Student: The target is an AraC family transcriptional regulator from Veillonellaceae, possibly just one domain of it. Its sequence is: MSHITRPEIRKTVTYIKEHLSCNLSLRTIADEVFLSESYLSKLFKQEMNMNLMQYINQCRVREGEKILASSHESVDAISRRLGYHRTSYFCKIFKQYTGETPHAYRKKYNL

The starting binder is this nanobody, numbered sequentially along the chain: EVQLVESGGGVVQPGGSLRLSCVASRILSRYYIMAWYRQTPGNQRDWLATILGSGTATYADSVKGRFTVSRDNAKNTVYLQMNSLRPEDTALYYCRDSFDLYWGQGTLVTVSS

Predicted structure:
């Protein structure tokens, strides 16, 4: 079922997906899975071939898509709810991952 | 359940080229980050390349300049163009969904004279 071979990385992925709105730091996650920050960072990169923050952004962008497609919530409000301090950064990350801006994405759903 | 299907593998002489394809069985916009890996018997899978929804790609040093990853979001397909193939590129090649961490079944590339 799971394609992740390391249980520590499975725990990390599960934790991230369950806490997207929270302050997700290397320290907080490392404490949750009982690893040092440096070891978690190294192990995550080895298993996932992306750093931890890249994976967090992927999860948040996916959640942002769901909100954009199902509500009229402003992009600014969505950005804050997903734990981003700056809406412009969220929009940049969203476009980097999806290929389009949050506005363009929502427009496809006539919302 | 999502199924990833790789194709395009085969036997090729050193210096030759192949183009691999990876198709998801369902059209879903959530495949933002896709990656290619390869595996030889008895070894861990080696990362080769990653591509984002925007088309931005990164490569392992071992294949940079020889391999190119691209995507067609409308067809939910990712490609790996492999040029200047060497015998050490012989492996089972996999695509991977980086969000749900699914693997395809792989497609075999054999580079031999």

Where does it sit?

Tutor: On a mostly helical surface that includes the target's Lys17, Gln58, Arg62 and Tyr97. Every complex here is a model, so the binding outcomes are predictions rather than measurements.

Student: The first round makes F99L and L101V in CDR3. What do the original residues touch?

Tutor: Binder Phe99 lies against the target's Lys17, Gln58, Cys59 and Arg62, and binder Leu101 against its Ile4 and Met48. The pair ranks worse, so the starting design remains the template, the best so far on which each round builds. The variant has no reliable pose, but smaller side chains may leave these surfaces underfilled.

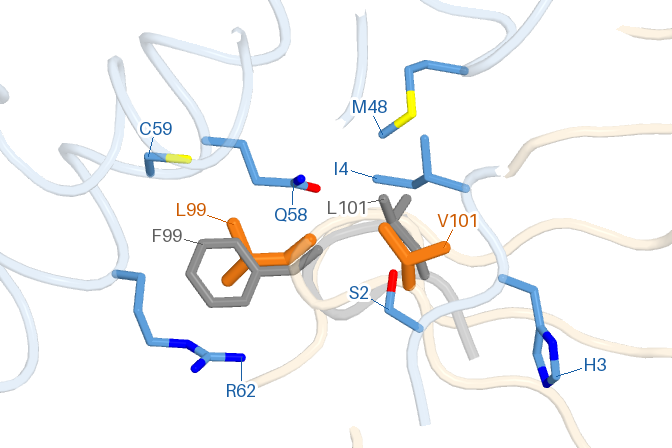
F99L and L101V near target Ile4, Met48 and Arg62, with old side chains gray, new ones orange and target residues blue. Here and below, any dashes link polar atoms that lie close in one sampled model; the text goes by what most predictions agree on, which may be fewer bonds.

Student: What about F99V with D100L?

Tutor: Besides replacing the ring, this alters binder Asp100, which forms a salt bridge with target Lys17. The variant is predicted to bind more weakly. Its placement is uncertain, though valine covers less surface than phenylalanine, and leucine cannot pair with a charge.

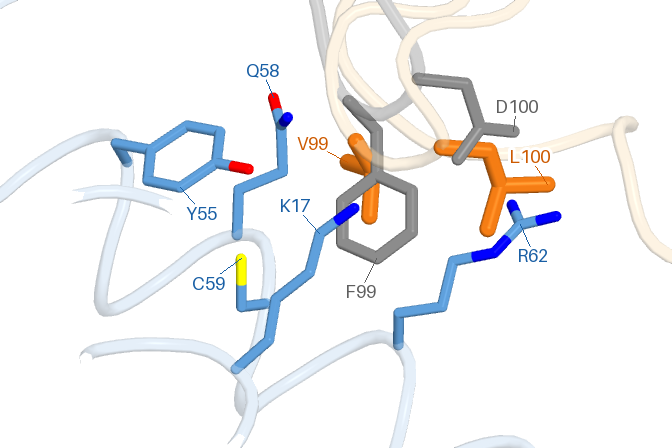
F99V and D100L beside target Lys17, Gln58 and Arg62.

Student: And I33H with R96Y?

Tutor: Ile33 in CDR1 rests on the target's Met50, Gln58 and Tyr97, while Arg96 in CDR3 hydrogen-bonds to the backbone of target Glu47. These replacements come out behind in the prediction, with no dependable pose. Histidine may be too wide for the spot, or arginine's bond may be missed.

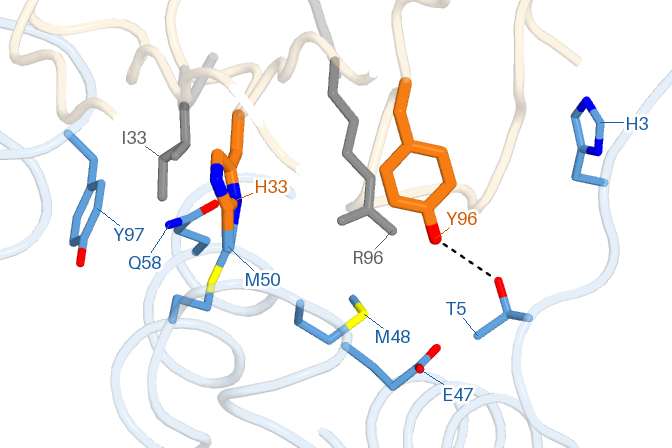
I33H and R96Y with target Glu47, Met50, Gln58 and Tyr97.

Student: How do S54N and Y102F fare?

Tutor: Ser54 in CDR2 bonds to the backbone of target Gln96 through both its own backbone and its hydroxyl. Binder Tyr102 has no steady partner. The ranking is essentially unchanged, and the template stays. Asn54 keeps the backbone bond and the packing, and Phe102 grazes target His3. The hydroxyl's bond and several CDR3 hydrogen bonds vanish, apparently at little net cost.

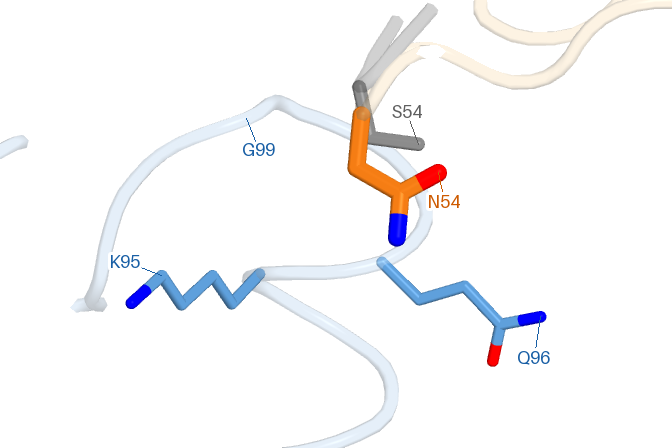
S54N beside target Lys95, Gln96 and Gly99.

Student: Next come Y32Q and G53I.

Tutor: Binder Tyr32 spreads across the target's Gln58, Val61, Arg62, Glu65, Tyr97 and Thr98, hydrogen-bonding to Glu65. Binder Gly53 pairs backbone to backbone with target Tyr97. Together the replacements are expected to hurt. No clear pose emerges, but glutamine may be too polar here, and isoleucine could obstruct the close approach that glycine allows.

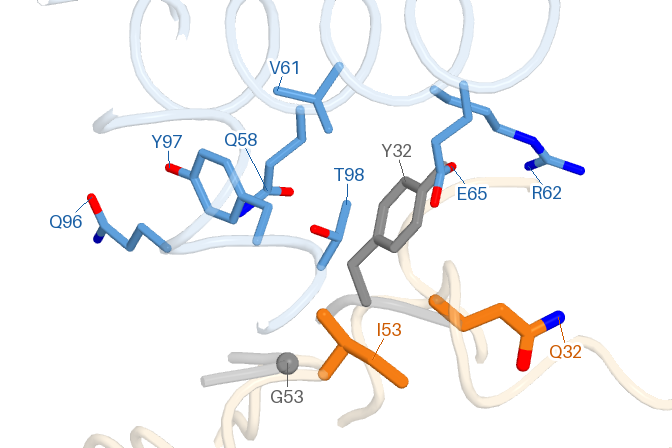
Y32Q and G53I among target Val61, Glu65, Tyr97 and Thr98.

Student: What if S98G accompanies F99V?

Tutor: Binder Ser98 bonds through its backbone to target Gln58, right beside the Phe99 ring. This ranks worse, and the model cannot place it confidently. Glycine could keep such a bond but may loosen the loop, and the ring is gone again.

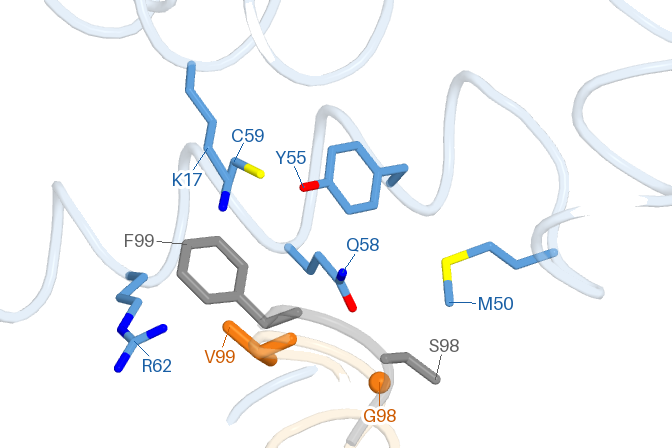
S98G and F99V near target Tyr55, Gln58 and Cys59.

Student: And S54H with L101I?

Tutor: Binder Ser54 holds target Gln96, and binder Leu101 covers target Ile4 and Met48. The variant falls far behind in the prediction. With no trustworthy pose, I can only suggest that a ring crowds position 54, or that isoleucine branches too near the backbone.

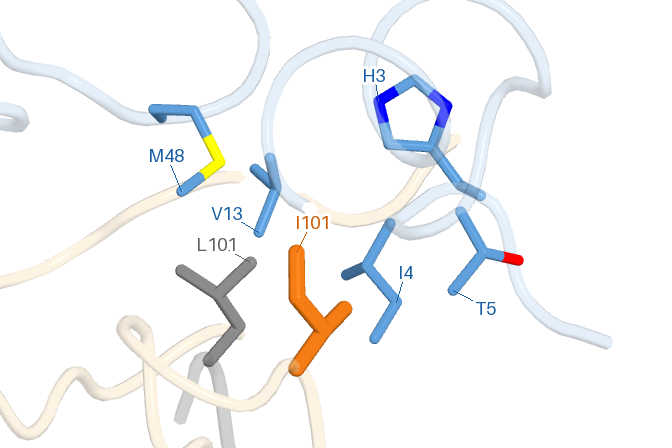
L101I beside target His3, Ile4 and Met48.

Student: What happens with S29F and L101G?

Tutor: Binder Ser29 only brushes target Glu65 and Tyr105, while Leu101 supplies that nonpolar contact with target Ile4 and Met48. The pair is computed to be strongly unfavorable, and the pose is unresolved. Glycine removes the packing side chain entirely, though added bulk at 29 could also contribute.

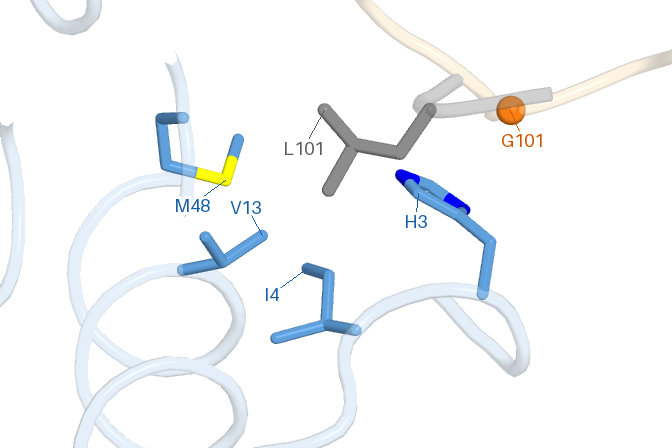
L101G near target Ile4, Val13 and Met48.

Student: Then Y31T with L101K?

Tutor: Binder Tyr31 has no consistent contact, and Leu101 again gives up its place on target Ile4 and Met48. The prediction comes out about level, so the template is kept. Thr31 also lacks a steady partner, but Lys101 leans on target His3 and bonds to the backbone of Glu47. Binder Arg30 moves to a salt bridge with target Glu100. These new contacts may offset those lost.

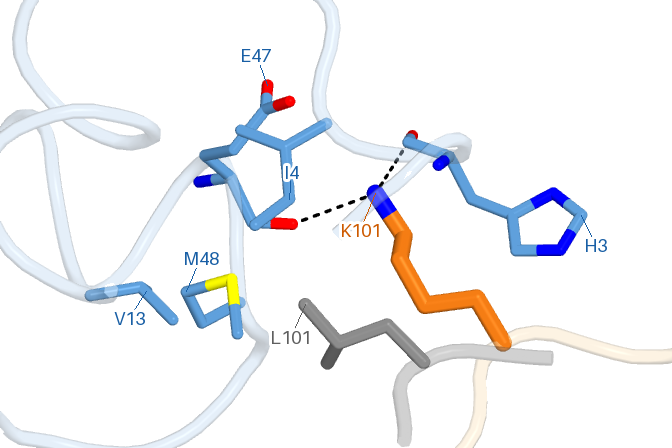
L101K with target His3, Ile4, Glu47 and Met48.

Student: How about S29K and Y31E?

Tutor: Both sit in CDR1, where Ser29 skims target Glu65 and Tyr105, and Tyr31 holds nothing steadily. Weaker binding is predicted. There is no firm pose, and such sparse original contacts do not explain the result.

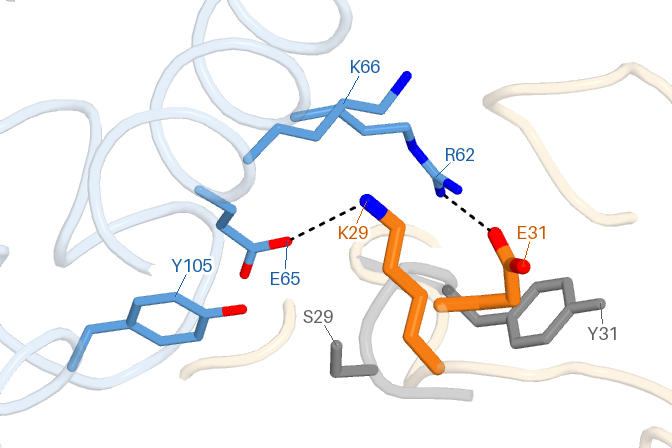
S29K and Y31E near target Arg62, Glu65 and Lys66.

Student: And L52Q with Y102N?

Tutor: Leu52 in CDR2 rests against target Gln96, whereas binder Tyr102 has no regular partner. This ranks worse, without a convincing pose. Position 52 may need a nonpolar side chain, though losing the ring at 102 could matter too.

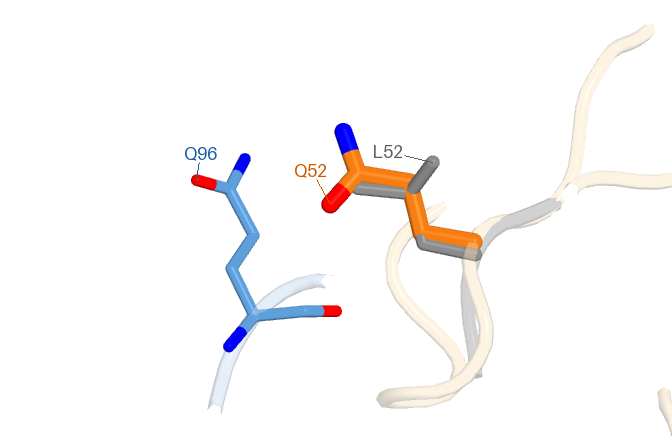
L52Q beside target Gln96, with the variant overlaid on the earlier design's pose.

Student: What do I33Y and F99T do?

Tutor: Binder Ile33 and Phe99 both contact target Gln58, with Ile33 also reaching Met50 and Tyr97. The combination comes out behind in the prediction. Its geometry is uncertain, but it repeats the pattern of a ring added at 33 or removed at 99.

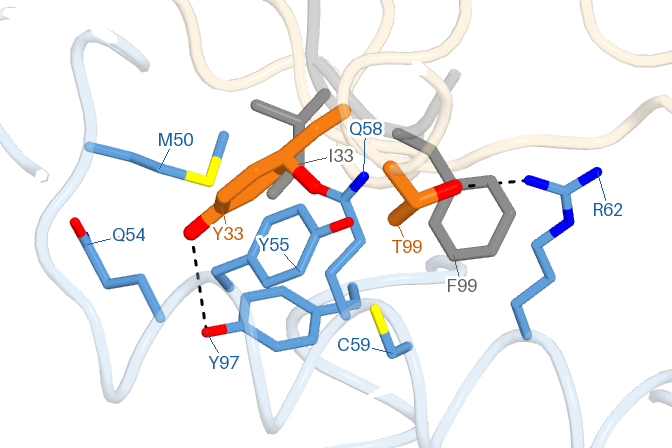
I33Y and F99T around target Met50, Gln58, Arg62 and Tyr97.

Student: Now R30E and L52R?

Tutor: Binder Arg30 lies against target Arg62 and bonds to it through the backbone, despite their like charges. Binder Leu52 touches target Gln96. The variant ranks far worse and has no settled pose. Reversing the charge at 30 is evidently not enough, and a charge at 52 may be costly to bury.

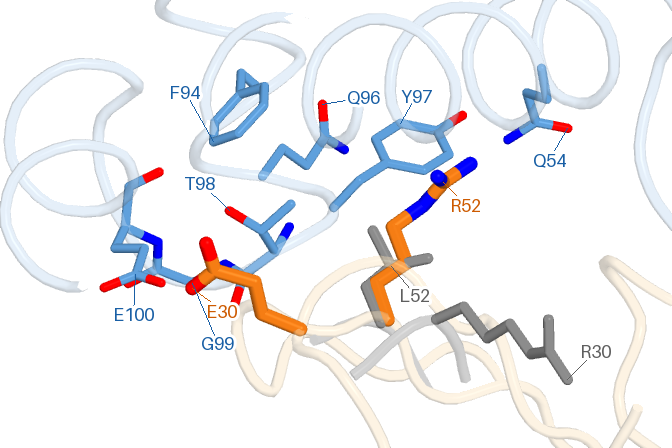
R30E and L52R near target Gln96, Tyr97 and Glu100, with the variant overlaid on the earlier design's pose.

Student: What about Y32L with L52F?

Tutor: Binder Tyr32 covers the patch around target Val61 and bonds to Glu65, while binder Leu52 meets target Gln96. This pair is predicted to bind much more tightly and becomes the template. Leu32 retains the target's Val61, Arg62, Tyr97 and Thr98 without the Glu65 bond, and Phe52 now lies against target Tyr97. Binder Arg96 shifts its bond to the backbone of target Met48. Nonpolar packing around Tyr97 probably improves, though neither replacement can be credited alone.

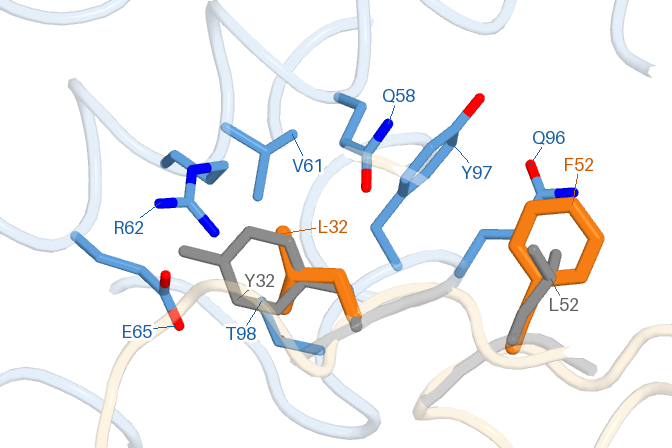
Y32L and L52F around target Val61, Arg62, Gln96 and Tyr97.

Student: From that template, what do R30S and Y31I do?

Tutor: Binder Arg30 and Tyr31 now make only glancing contact with target Arg62. The replacements come out ahead in the prediction and are carried forward. Ser30 bonds through its backbone to target Arg62 and Glu65, and through its hydroxyl to Glu65, while Ile31 just brushes target Tyr97. Binder Leu32 and Ile33 gain contacts with target Gln58. Smaller side chains may let CDR1 settle closer.

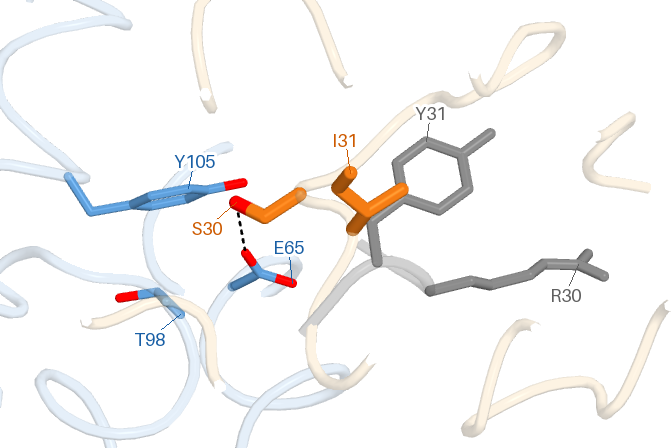
R30S and Y31I near target Glu65, Thr98 and Tyr105, with the old binder overlaid on the new pose.

Student: And S54Y with Y102R?

Tutor: Binder Ser54 still bonds to target Gln96, and binder Tyr102 now rests on target Met1 and Ser2. The pair is expected to hurt badly, so the template stands. Tyr54 loses the hydrogen bonds and hardly touches Gln96, Arg102 finds no steady partner, and the pose shifts. As with histidine, a ring at 54 may disturb the backbone pairing.

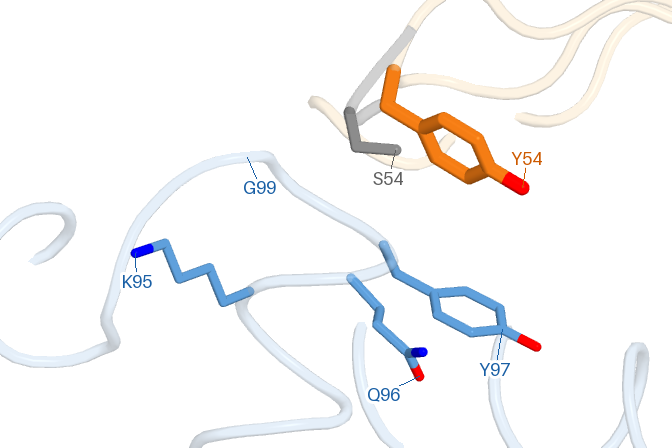
S54Y beside target Lys95, Gln96 and Tyr97.

Student: How do I33V and F99Y compare?

Tutor: Binder Ile33 contacts target Met50, Gln58 and Tyr97. Binder Phe99 contacts target Lys17, Gln58, Cys59 and Arg62, with a backbone bond to Tyr55. The variant ranks better and becomes the template. Val33 and Tyr99 keep the same partners, so the contacts do not explain the gain. Both do preserve the chemistry, branched and nonpolar at 33 and aromatic at 99.

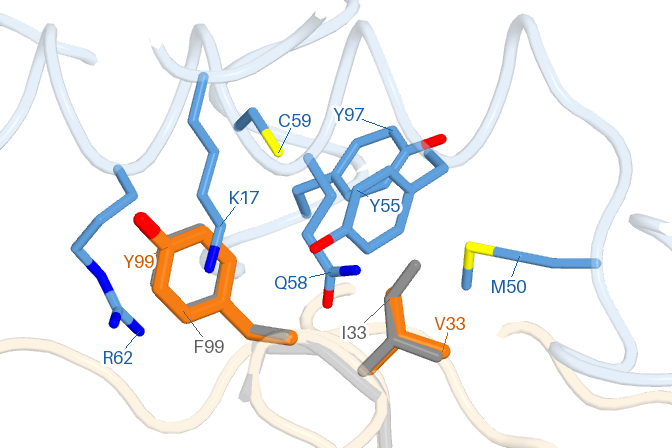
I33V and F99Y among target Lys17, Met50, Gln58 and Tyr97.

Student: What about S30N with Y102R?

Tutor: Binder Ser30 bonds to target Arg62 and Glu65, and binder Tyr102 lightly touches target His3. This is computed to be unfavorable. Asn30 keeps a side-chain bond to Glu65 but loses the backbone one, and Arg102 only grazes target Ser2. Binder Val33, Asn73 and Arg96 also lose hydrogen bonds. Asparagine may seat CDR1 less well, but arginine at 102 has now appeared in two setbacks.

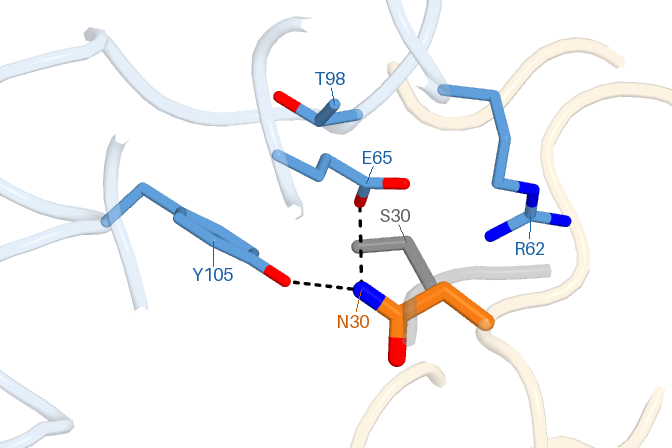
S30N near target Arg62, Glu65 and Thr98.

Student: Which design is best overall?

Tutor: The one carrying R30S, Y31I, Y32L, I33V, L52F and F99Y. It ranks far better than the start, with a confidently modeled interface. Its sequence is: EVQLVESGGGVVQPGGSLRLSCVASRILSSILVMAWYRQTPGNQRDWLATIFGSGTATYADSVKGRFTVSRDNAKNTVYLQMNSLRPEDTALYYCRDSYDLYWGQGTLVTVSS

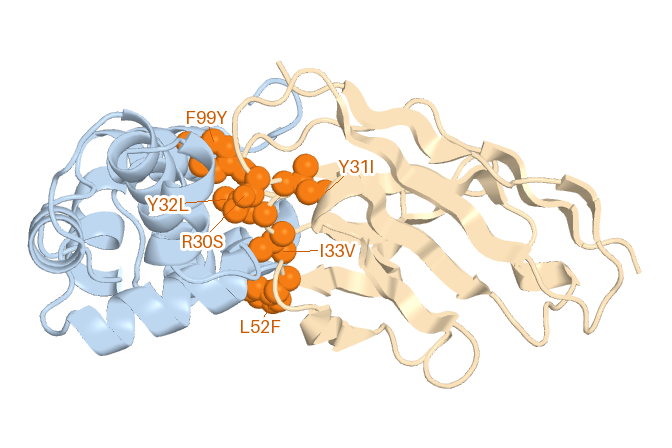
The whole final complex, with the target pale blue, the binder pale orange and side chains that differ from the start as orange spheres.

Student: So what does this target want from a binder?

Tutor: The predictions favor nonpolar side chains around target Tyr97: leucine at binder position 32, valine at 33 and phenylalanine at 52. They favor an aromatic ring at 99, against target Gln58, Cys59 and Arg62, and serine at 30 for bonding to target Glu65. The best design also keeps Gly53 and Ser54 for backbone pairing with target Gln96 and Tyr97, Asp100 opposite target Lys17, and Leu101 on target Ile4 and Met48.

They argue against rings at binder positions 33 and 54, polar replacements at 32 and 52, nonaromatic residues at 99, and valine, isoleucine or glycine at 101. Asparagine and arginine at 102 also look risky. Since every round pairs two replacements, each preference is an inference from the pattern.